Q: The target is the UPF0292 protein Arcpr_1116 from Archaeoglobales, possibly one domain of it: MINYGDFIKALEELIERARDGAVVLVEGRRDVKALRELGVEGKILPISNIPRAKLIELVEGDVIILTDWDEKGERLKREIFEKLLSNGVVADVSIRRKIFSAVNVTEVEDLAKLVFKLHTHPRPL

The starting design is a 65-residue minibinder: NEEDFLAILRILGFLLRRIFKENGKVFTKEHQKRAKALFKKRYDAFIKEQISFDDIIDEFIKSLQ

Co-folded model of the target and the binder:
């Protein structure tokens, strides 16, 4: 069962944080595309395409880790969280929990599909 | 109840803001007020599954013309 109210609320928090300068870390390029489709702007970095040392150089300040809700995604979240912490950055992992607690998919790339199910055609204004 | 009304209204607002952005337009506070008023009128039909988000969105957009 999807709690769309909670999902949209968490998604709006993500969108606002990213607009205000937070860097969003995802696993791959398909996740970046999905978040862009949902209206997330700002800096979204695909971890699988960036060496860990370079990742540390690209982030500082406000960081959000949004990896898949599965064993691989949890391991990657923990690895990146600990690496950033050792370099003085405490990443946010709570938005990831809020999003995936509200939905029935486990992959970030599938999140945009949930919104598309709510309406079925483009609407020119 | 009021909690359900507000949660669904949040979803409607999110969908409308996305539609406006896709058209290069800004969804204003006045648009949100009008969407809330429309949803209030359609709430019973919506929770009884007699109409969809598509129906409410179509009605809202038509009201802008």
């Amino acid at each position: 069962m999807i709690n769309y109210g909670d999902f949209i609320k968490a998604l709006e928090e993500l969108i606002e944080r990213a607009r205000d300068g937070a860097v969003v870390l995802v696993e791959g390029r398909r996740d970046v595309k999905a978040l862009r489709e949902l209206g997330v702007e700002g800096k979204i970095l695909p971890i699988s395409n960036i060496p860990r040392a370079k990742l540390i150089e690209l982030v500082e300040g406000d960081v959000i880790i949004l990896t898949d809700w599965d064993e691989k995604g949890e391991r990657l979240k923990r690895e990146i969280f600990e690496k950033l912490l050792s370099n003085g950055v405490v990443a946010d992992v709570s938005i990831r929990r809020k999003i995936f607690s509200a939905v029935n998919v486990t992959e970030v790339e599938d999140l945009a599909k949930l919104v598309f199910k709510l309406h079925t055609h483009p609407r020119p204004l | 109840n009021e909690e359900d009304f507000l949660a669904i209204l949040r979803i409607l607002g999110f969908l409308l803001r996305r539609i406006f952005k896709e058209n290069g337009k800004v969804f204003t506070k006045e648009h949100q007020k009008r969407a809330k008023a429309l949803f209030k009128k359609r709430y019973d039909a919506f929770i009884k599954e007699q109409i969809s988000f598509d129906d409410i969105i179509d009605e809202f957009i038509k009201s802008l013309q």

Where do they meet?

A: The binder's first helix lies against a hydrophobic patch formed by target Y4, I8, L11 and V115, beside the acidic target E12. Its first and third helices also hold the target's tail, from L118 to L125. All structures and binding effects here are computed, and would need experiments to confirm them.

Q: The first swap is F14Y. Binder F14, on helix 1, rests against target I8, L11 and V115. Is the variant predicted to bind more strongly than the start?

A: Yes, more strongly, so it becomes the running best. Tyrosine keeps those contacts, touches target E12 and hydrogen-bonds to the backbone of target L38. Binder R18 also settles against target L38 and G39. The hydroxyl probably adds a polar anchor while preserving the ring's packing.

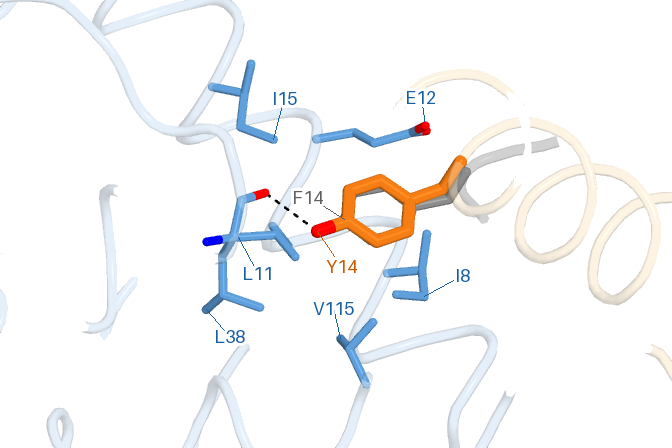
F14Y, with the old side chain gray, the new one orange, and target residues including I8, L11 and L38 blue. Here and below, any dashes link polar atoms that lie close in one sampled model; a bond that most other predictions lack is treated as absent in the text.

Q: On helix 3, binder D54 hydrogen-bonds to target T120, and both it and binder D58 form salt bridges with target R123. Does D54N+D58E gain affinity?

A: No, predicted affinity falls sharply, and no reliable pose emerges. Neutralizing one acid and lengthening the other may disrupt the hold on that arginine, though their effects can't be separated.

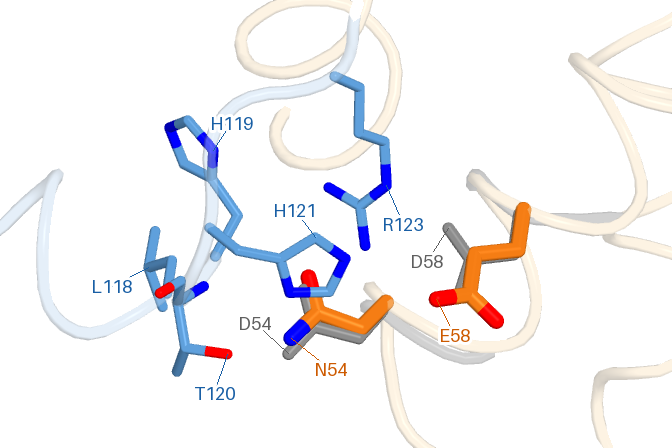
D54N+D58E laid onto the earlier pose, near target T120 and R123.

Q: D54E alone keeps the charge facing target T120, H121 and R123. Should it be avoided?

A: In this setting, yes: predicted binding drops. The glutamate only grazes target H119, H121 and R123, losing the hydrogen bonds and salt bridge. Its extra carbon seems to misplace the carboxylate in this pose.

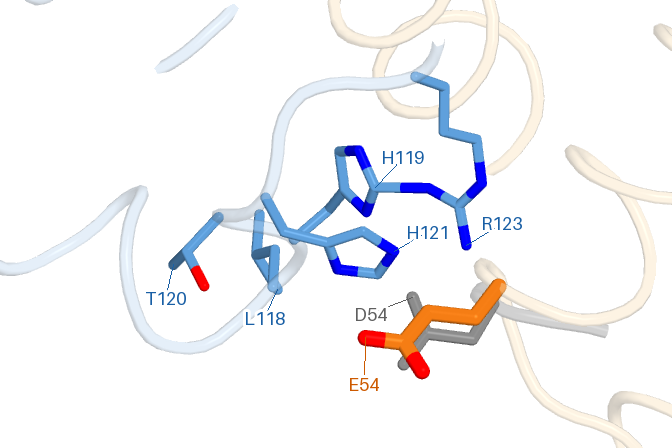
D54E beside target T120, H121 and R123.

Q: On helix 1, binder R17 and K21 pair with target E12 and E41, while binder R18 bonds to the backbone of target E37. Is R17A+R18E+K21E worse at binding than the running best?

A: Yes, it is predicted to be far worse, with no dependable placement. Removing three positive charges and adding two negative ones probably clashes with this acidic surface.

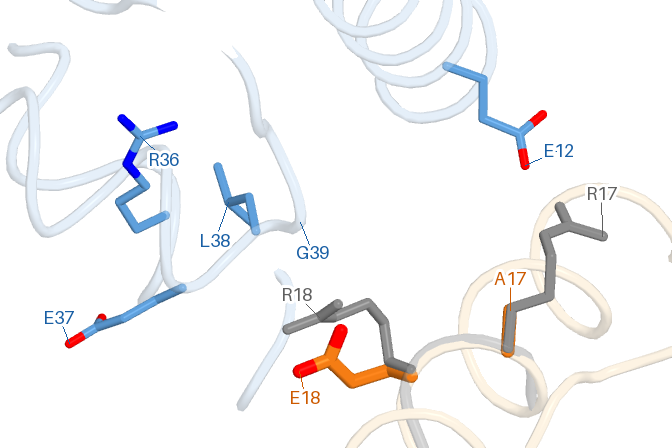
R17A and R18E laid onto the earlier pose, near target E12 and E37.

Q: Binder R18 also touches target L38 and G39, and binder I57, on helix 3, leans on target R123. Would R18Y+I57A bind more weakly or more strongly?

A: More weakly, the prediction says. The pose shifts: tyrosine meets target E37 and F116 without the backbone bond, and alanine hardly reaches target R123. New packing on target Y4 and V115 apparently fails to repay the losses.

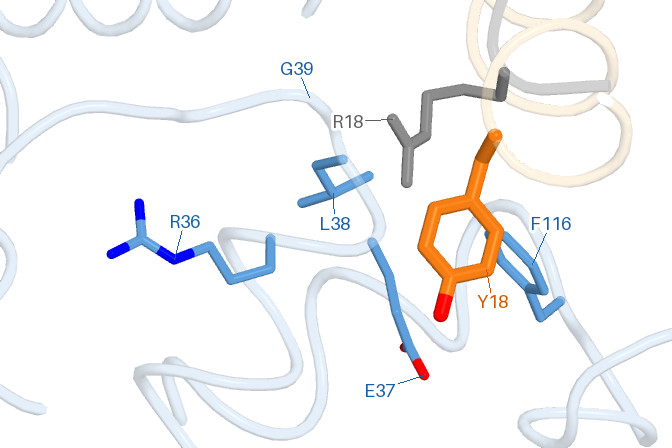
R18Y beside target E37, L38 and F116.

Q: Binder L15 on helix 1 and F53 on helix 3 both contact target L118, and binder R18 holds the target's E37 backbone. Where does L15F+R18K+F53T land relative to the running best?

A: Far below it in predicted binding, with the pose unresolved. A bulkier side chain, a shorter base and a lost aromatic ring could each contribute.

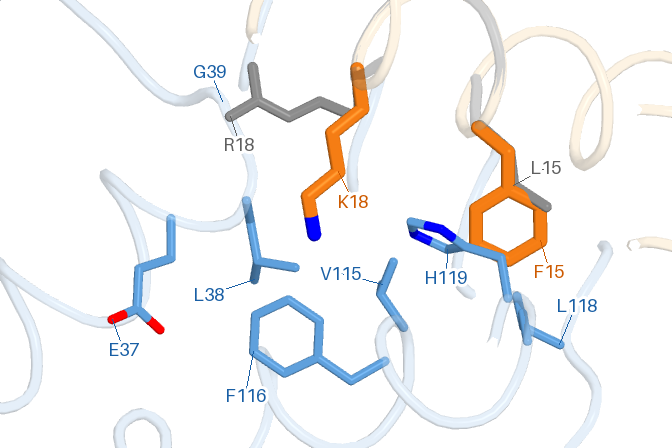
L15F and R18K laid onto the earlier pose, near target E37 and L118.

Q: Binder I11, on helix 1, sits against target Y4, G5 and I8, and binder R17 pairs with target E12. Is I11S+R17N a stronger binder than the running best?

A: No, it is expected to be much weaker, and its position is uncertain. The small polar replacements probably sacrifice hydrophobic packing and a salt bridge together.

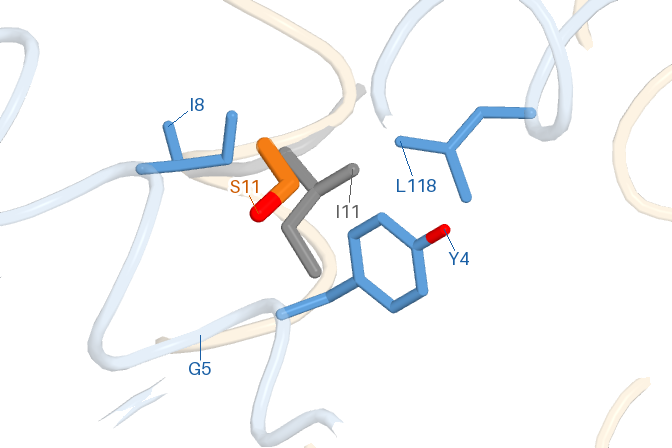
I11S laid onto the earlier pose, near target Y4, G5 and I8.

Q: Late in helix 1, binder I19 touches target R123 and L125, and binder N23 hydrogen-bonds to their backbone. Binder F53 meets target L118. Does I19F+N23E+F53L improve affinity?

A: No, computed affinity drops steeply, leaving no trustworthy structure. One possible cause among the three is that glutamate lacks asparagine's ability to donate hydrogen bonds to the target backbone.

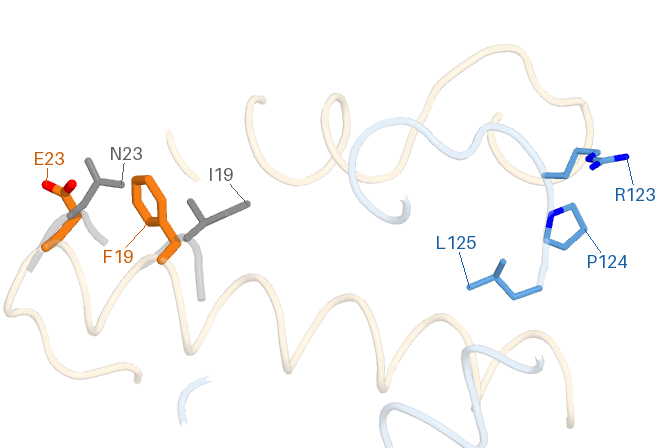
I19F and N23E beside target R123, P124 and L125.

Q: Binder R10, on helix 1, lies along target I8 and K9 and pairs with target E12. Binder K21 and I57 meet target E41 and R123. Should R10L+K21I+I57V be avoided?

A: Yes, predicted binding drops heavily, and no clear pose remains. Hydrophobic side chains can't replace the two salt bridges, which may matter alongside valine's shorter reach.

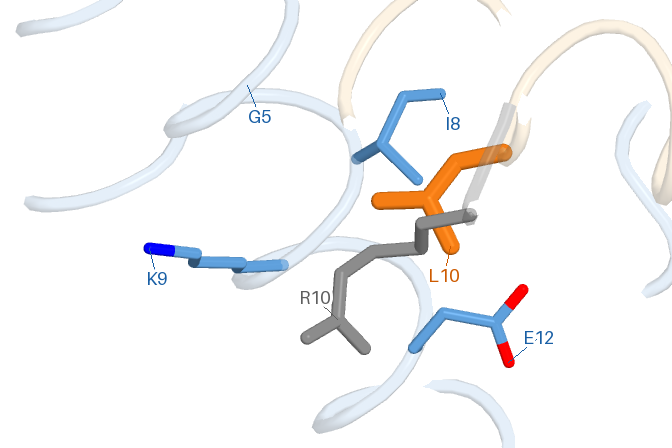
R10L beside target I8, K9 and E12.

Q: Binder Y14 and N23 bond to the target backbone, at L38 and in the tail, and binder K21 pairs with target E41. Is Y14L+K21R+N23D worse than the running best?

A: Yes, far worse by prediction, without a settled pose. Position 21 stays positive, so the loss of two hydrogen-bond donors is a plausible cause, though neither is isolated.

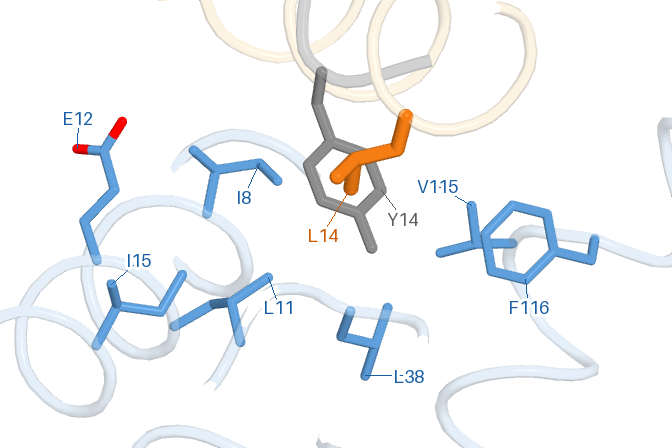
Y14L beside target I8, L11, L38 and V115.

Q: Binder E49 sits in a loop with no steady target contact. Would E49Q weaken or strengthen binding?

A: Weaken it, according to the prediction. Glutamine makes no steady contact either, so the contacts don't explain this result.

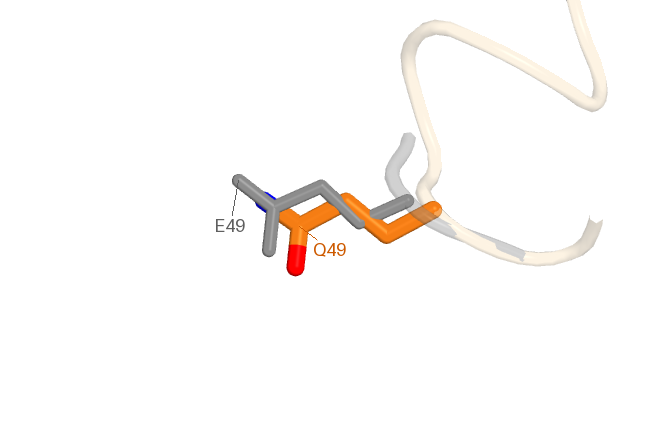
E49Q, with no target residue close enough to draw.

Q: F53A shrinks the binder side chain resting on target L118. Where does that design land?

A: Far below the running best in modelled binding, with no reliable placement. This single swap suggests that the ring supplies important packing, against the target or within the binder's own helices.

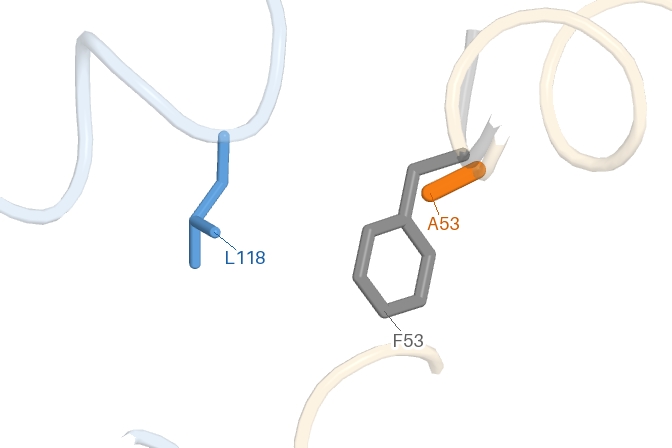
F53A laid onto the earlier pose, near target L118.

Q: Binder Y14 bonds to target L38, and binder D54 to target T120 and R123. Is Y14F+D54K a stronger binder than the running best?

A: No, it is predicted to be far weaker, and its contacts can't be trusted. It removes the helpful hydroxyl and puts a positive charge near target R123, probably causing repulsion.

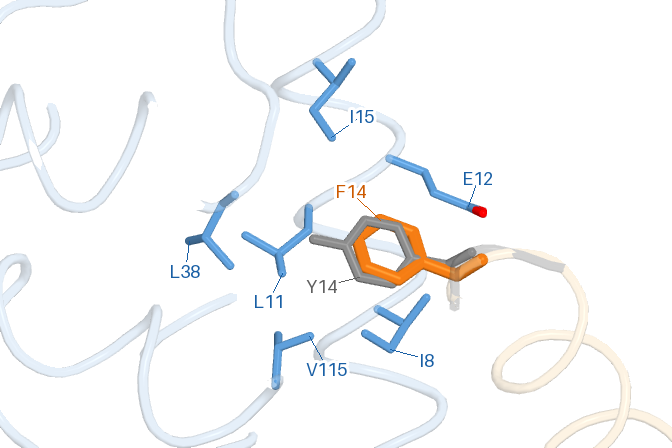
Y14F beside target I8, L11 and L38.

Q: Binder R10 touches target I8 and K9 and forms a salt bridge with target E12. Is R10Y alone a gain-of-affinity swap?

A: No, it greatly reduces predicted affinity and leaves the pose uncertain. As with the design carrying leucine here, the long positive side chain seems hard to replace.

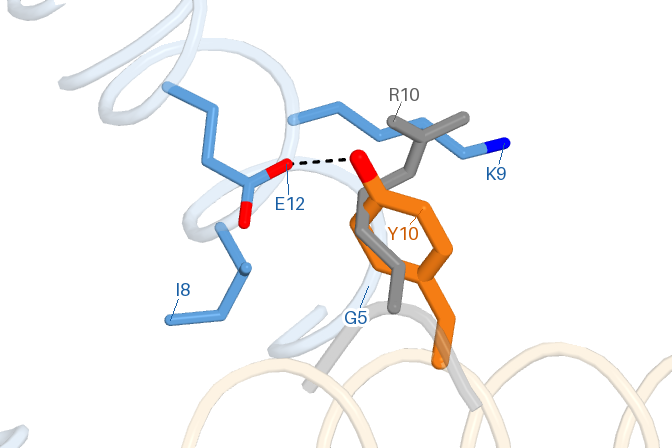
R10Y beside target I8, K9 and E12.

Q: Binder I11 contacts target Y4, G5 and I8, and binder I19 contacts target R123 and L125. Should I11Y+I19E be avoided?

A: No, it greatly boosts predicted binding and becomes the running best, keeping F14Y. The pose shifts, and binder Y11 takes over the role of Y14, nestling against target I8, L11 and V115 and bonding to the target's L38 backbone. Binder E19 forms a salt bridge and a backbone hydrogen bond with target R123, while binder E3 pairs with target K9. The new alignment probably fits better, but neither swap is tested alone.

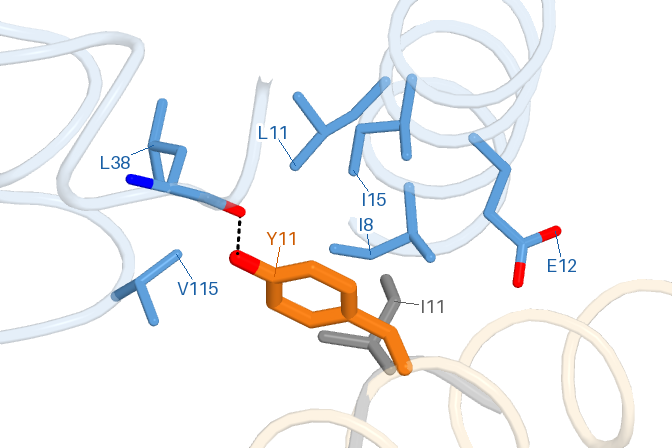
I11Y, with the old binder laid onto the new pose, near target I8, L11, L38 and V115.

Q: Now binder Y14 touches target G39, and binder D54 meets target F116, K117 and R123. Binder K36, on helix 2, has no steady contact. Is Y14R+K36E+D54E worse than the running best?

A: No, they're predicted to be comparable, so the swaps aren't kept. Binder R14 pairs with target E12 but sits near the like-charged target R19, and binder R10 switches to target E16. Binder E54 contacts target V115 and F116 without the salt bridge. Gains and losses may cancel.

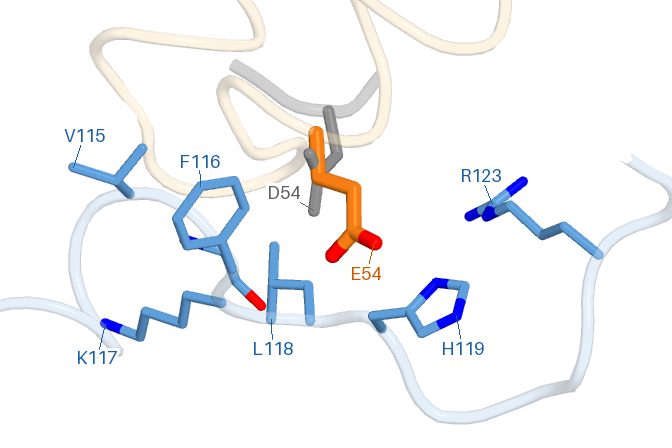
D54E beside target V115, F116 and R123.

Q: Binder Y11 and R18 bond to the backbone of target L38 and E37, and binder I47, on helix 2, brushes target Y4. Would Y11H+R18S+I47Y bind more weakly or more strongly?

A: Much more weakly is the expectation, with no dependable pose. Histidine and serine may be too short to keep those bonds, and the added bulk at 47 could also interfere.

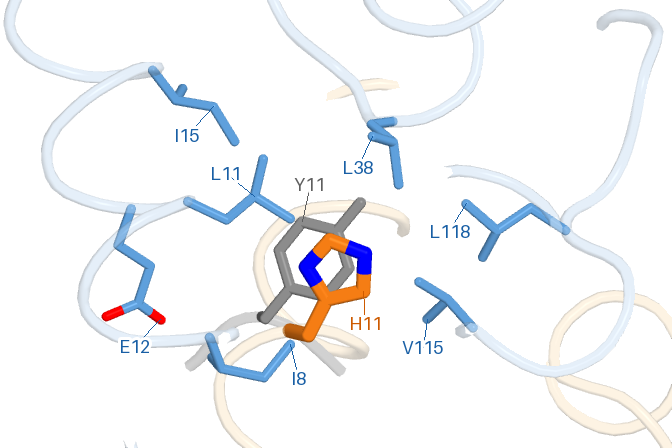
Y11H beside target I8, L11, L38 and V115.

Q: Early in helix 1, binder D4 touches target G5 and pairs with target K9, close to the acidic target D6. Binder Y14 rests on target G39. Where does D4E+Y14I land?

A: Far below the running best in predicted binding, with its placement unresolved. A longer acid might disturb the charge pairing, or branched isoleucine might fit poorly, but the contacts don't settle it.

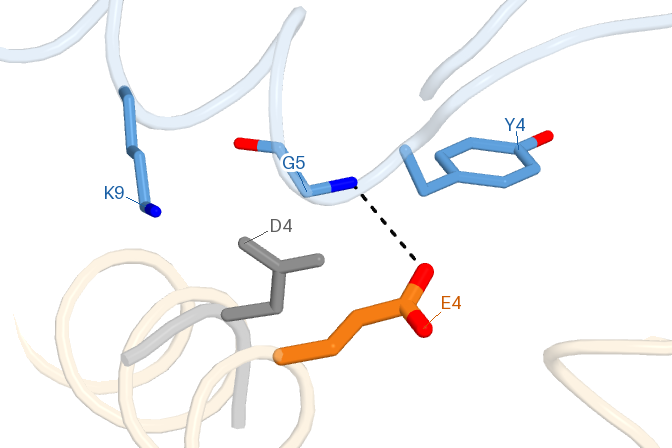
D4E beside target Y4, G5 and K9.

Q: Binder E19 and D54 both pair with target R123, while binder Q32, on helix 2, makes no steady contact. Is E19I+Q32E+D54E a stronger binder than the running best?

A: Yes, it is predicted to be stronger and becomes the running best. The restored binder I19 lies against target R123 and L125. Binder E54 keeps the salt bridge, the contact with target F116 and the bond to the target's K117 backbone. Binder E32 has no steady partner, and binder I57 loses touch with target R123. D54E alone hurts in the earlier pose, so its effect may depend on its surroundings; no single swap earns the credit.

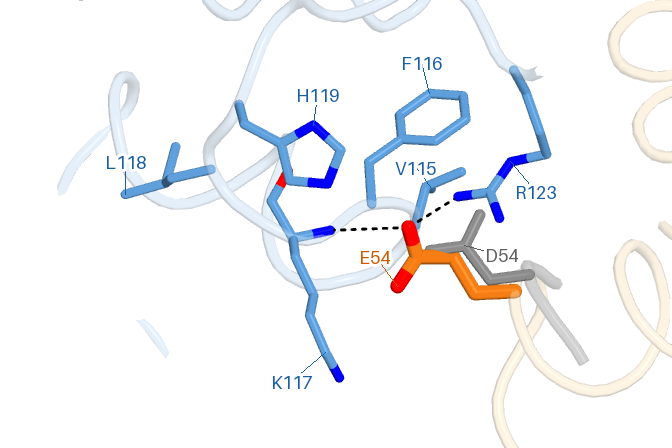
D54E beside target F116, K117 and R123.

Q: Which design is best overall?

A: That one, with far better predicted binding than the start. It carries I11Y+F14Y+Q32E+D54E: NEEDFLAILRYLGYLLRRIFKENGKVFTKEHEKRAKALFKKRYDAFIKEQISFEDIIDEFIKSLQ

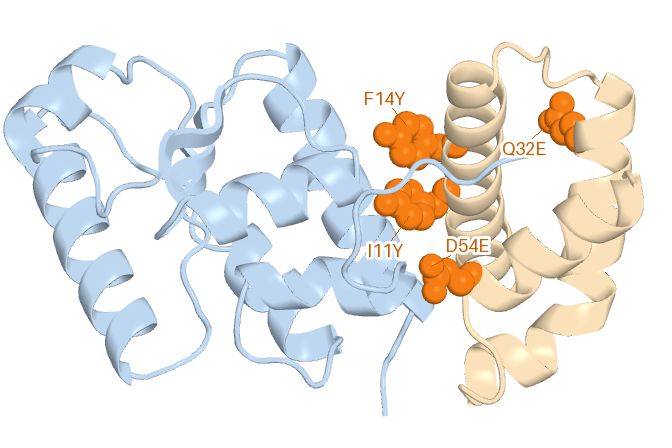
The final complex, with the target pale blue, the binder pale orange and side chains that differ from the start as orange spheres.

Q: What does this target want from a binder?

A: The predictions favor a tyrosine that covers target I8, L11 and V115 while bonding to the target's L38 backbone, best supplied from binder position 11. Binder I8, L15, F46 and F53 extend the hydrophobic contact. Around it, they favor binder R10 facing target E12, R18 reaching the target's E37 backbone, and acids at binder 3 and 4 facing target K9.

At the target's tail, they favor acids at binder 54 and 58 for target R123, hydrophobic side chains at binder 19, 20 and 61 around target L125, and binder N23 for backbone hydrogen bonds.

They disfavor shrinking binder F53, replacing R10 with tyrosine, and neutralizing E49, which ends up bonding to the target's I2 backbone. On the evidence of combined swaps, they also disfavor acidifying the binder's basic stretch from 17 to 21, small residues at 11, an acid at 23, or a positive charge at 54.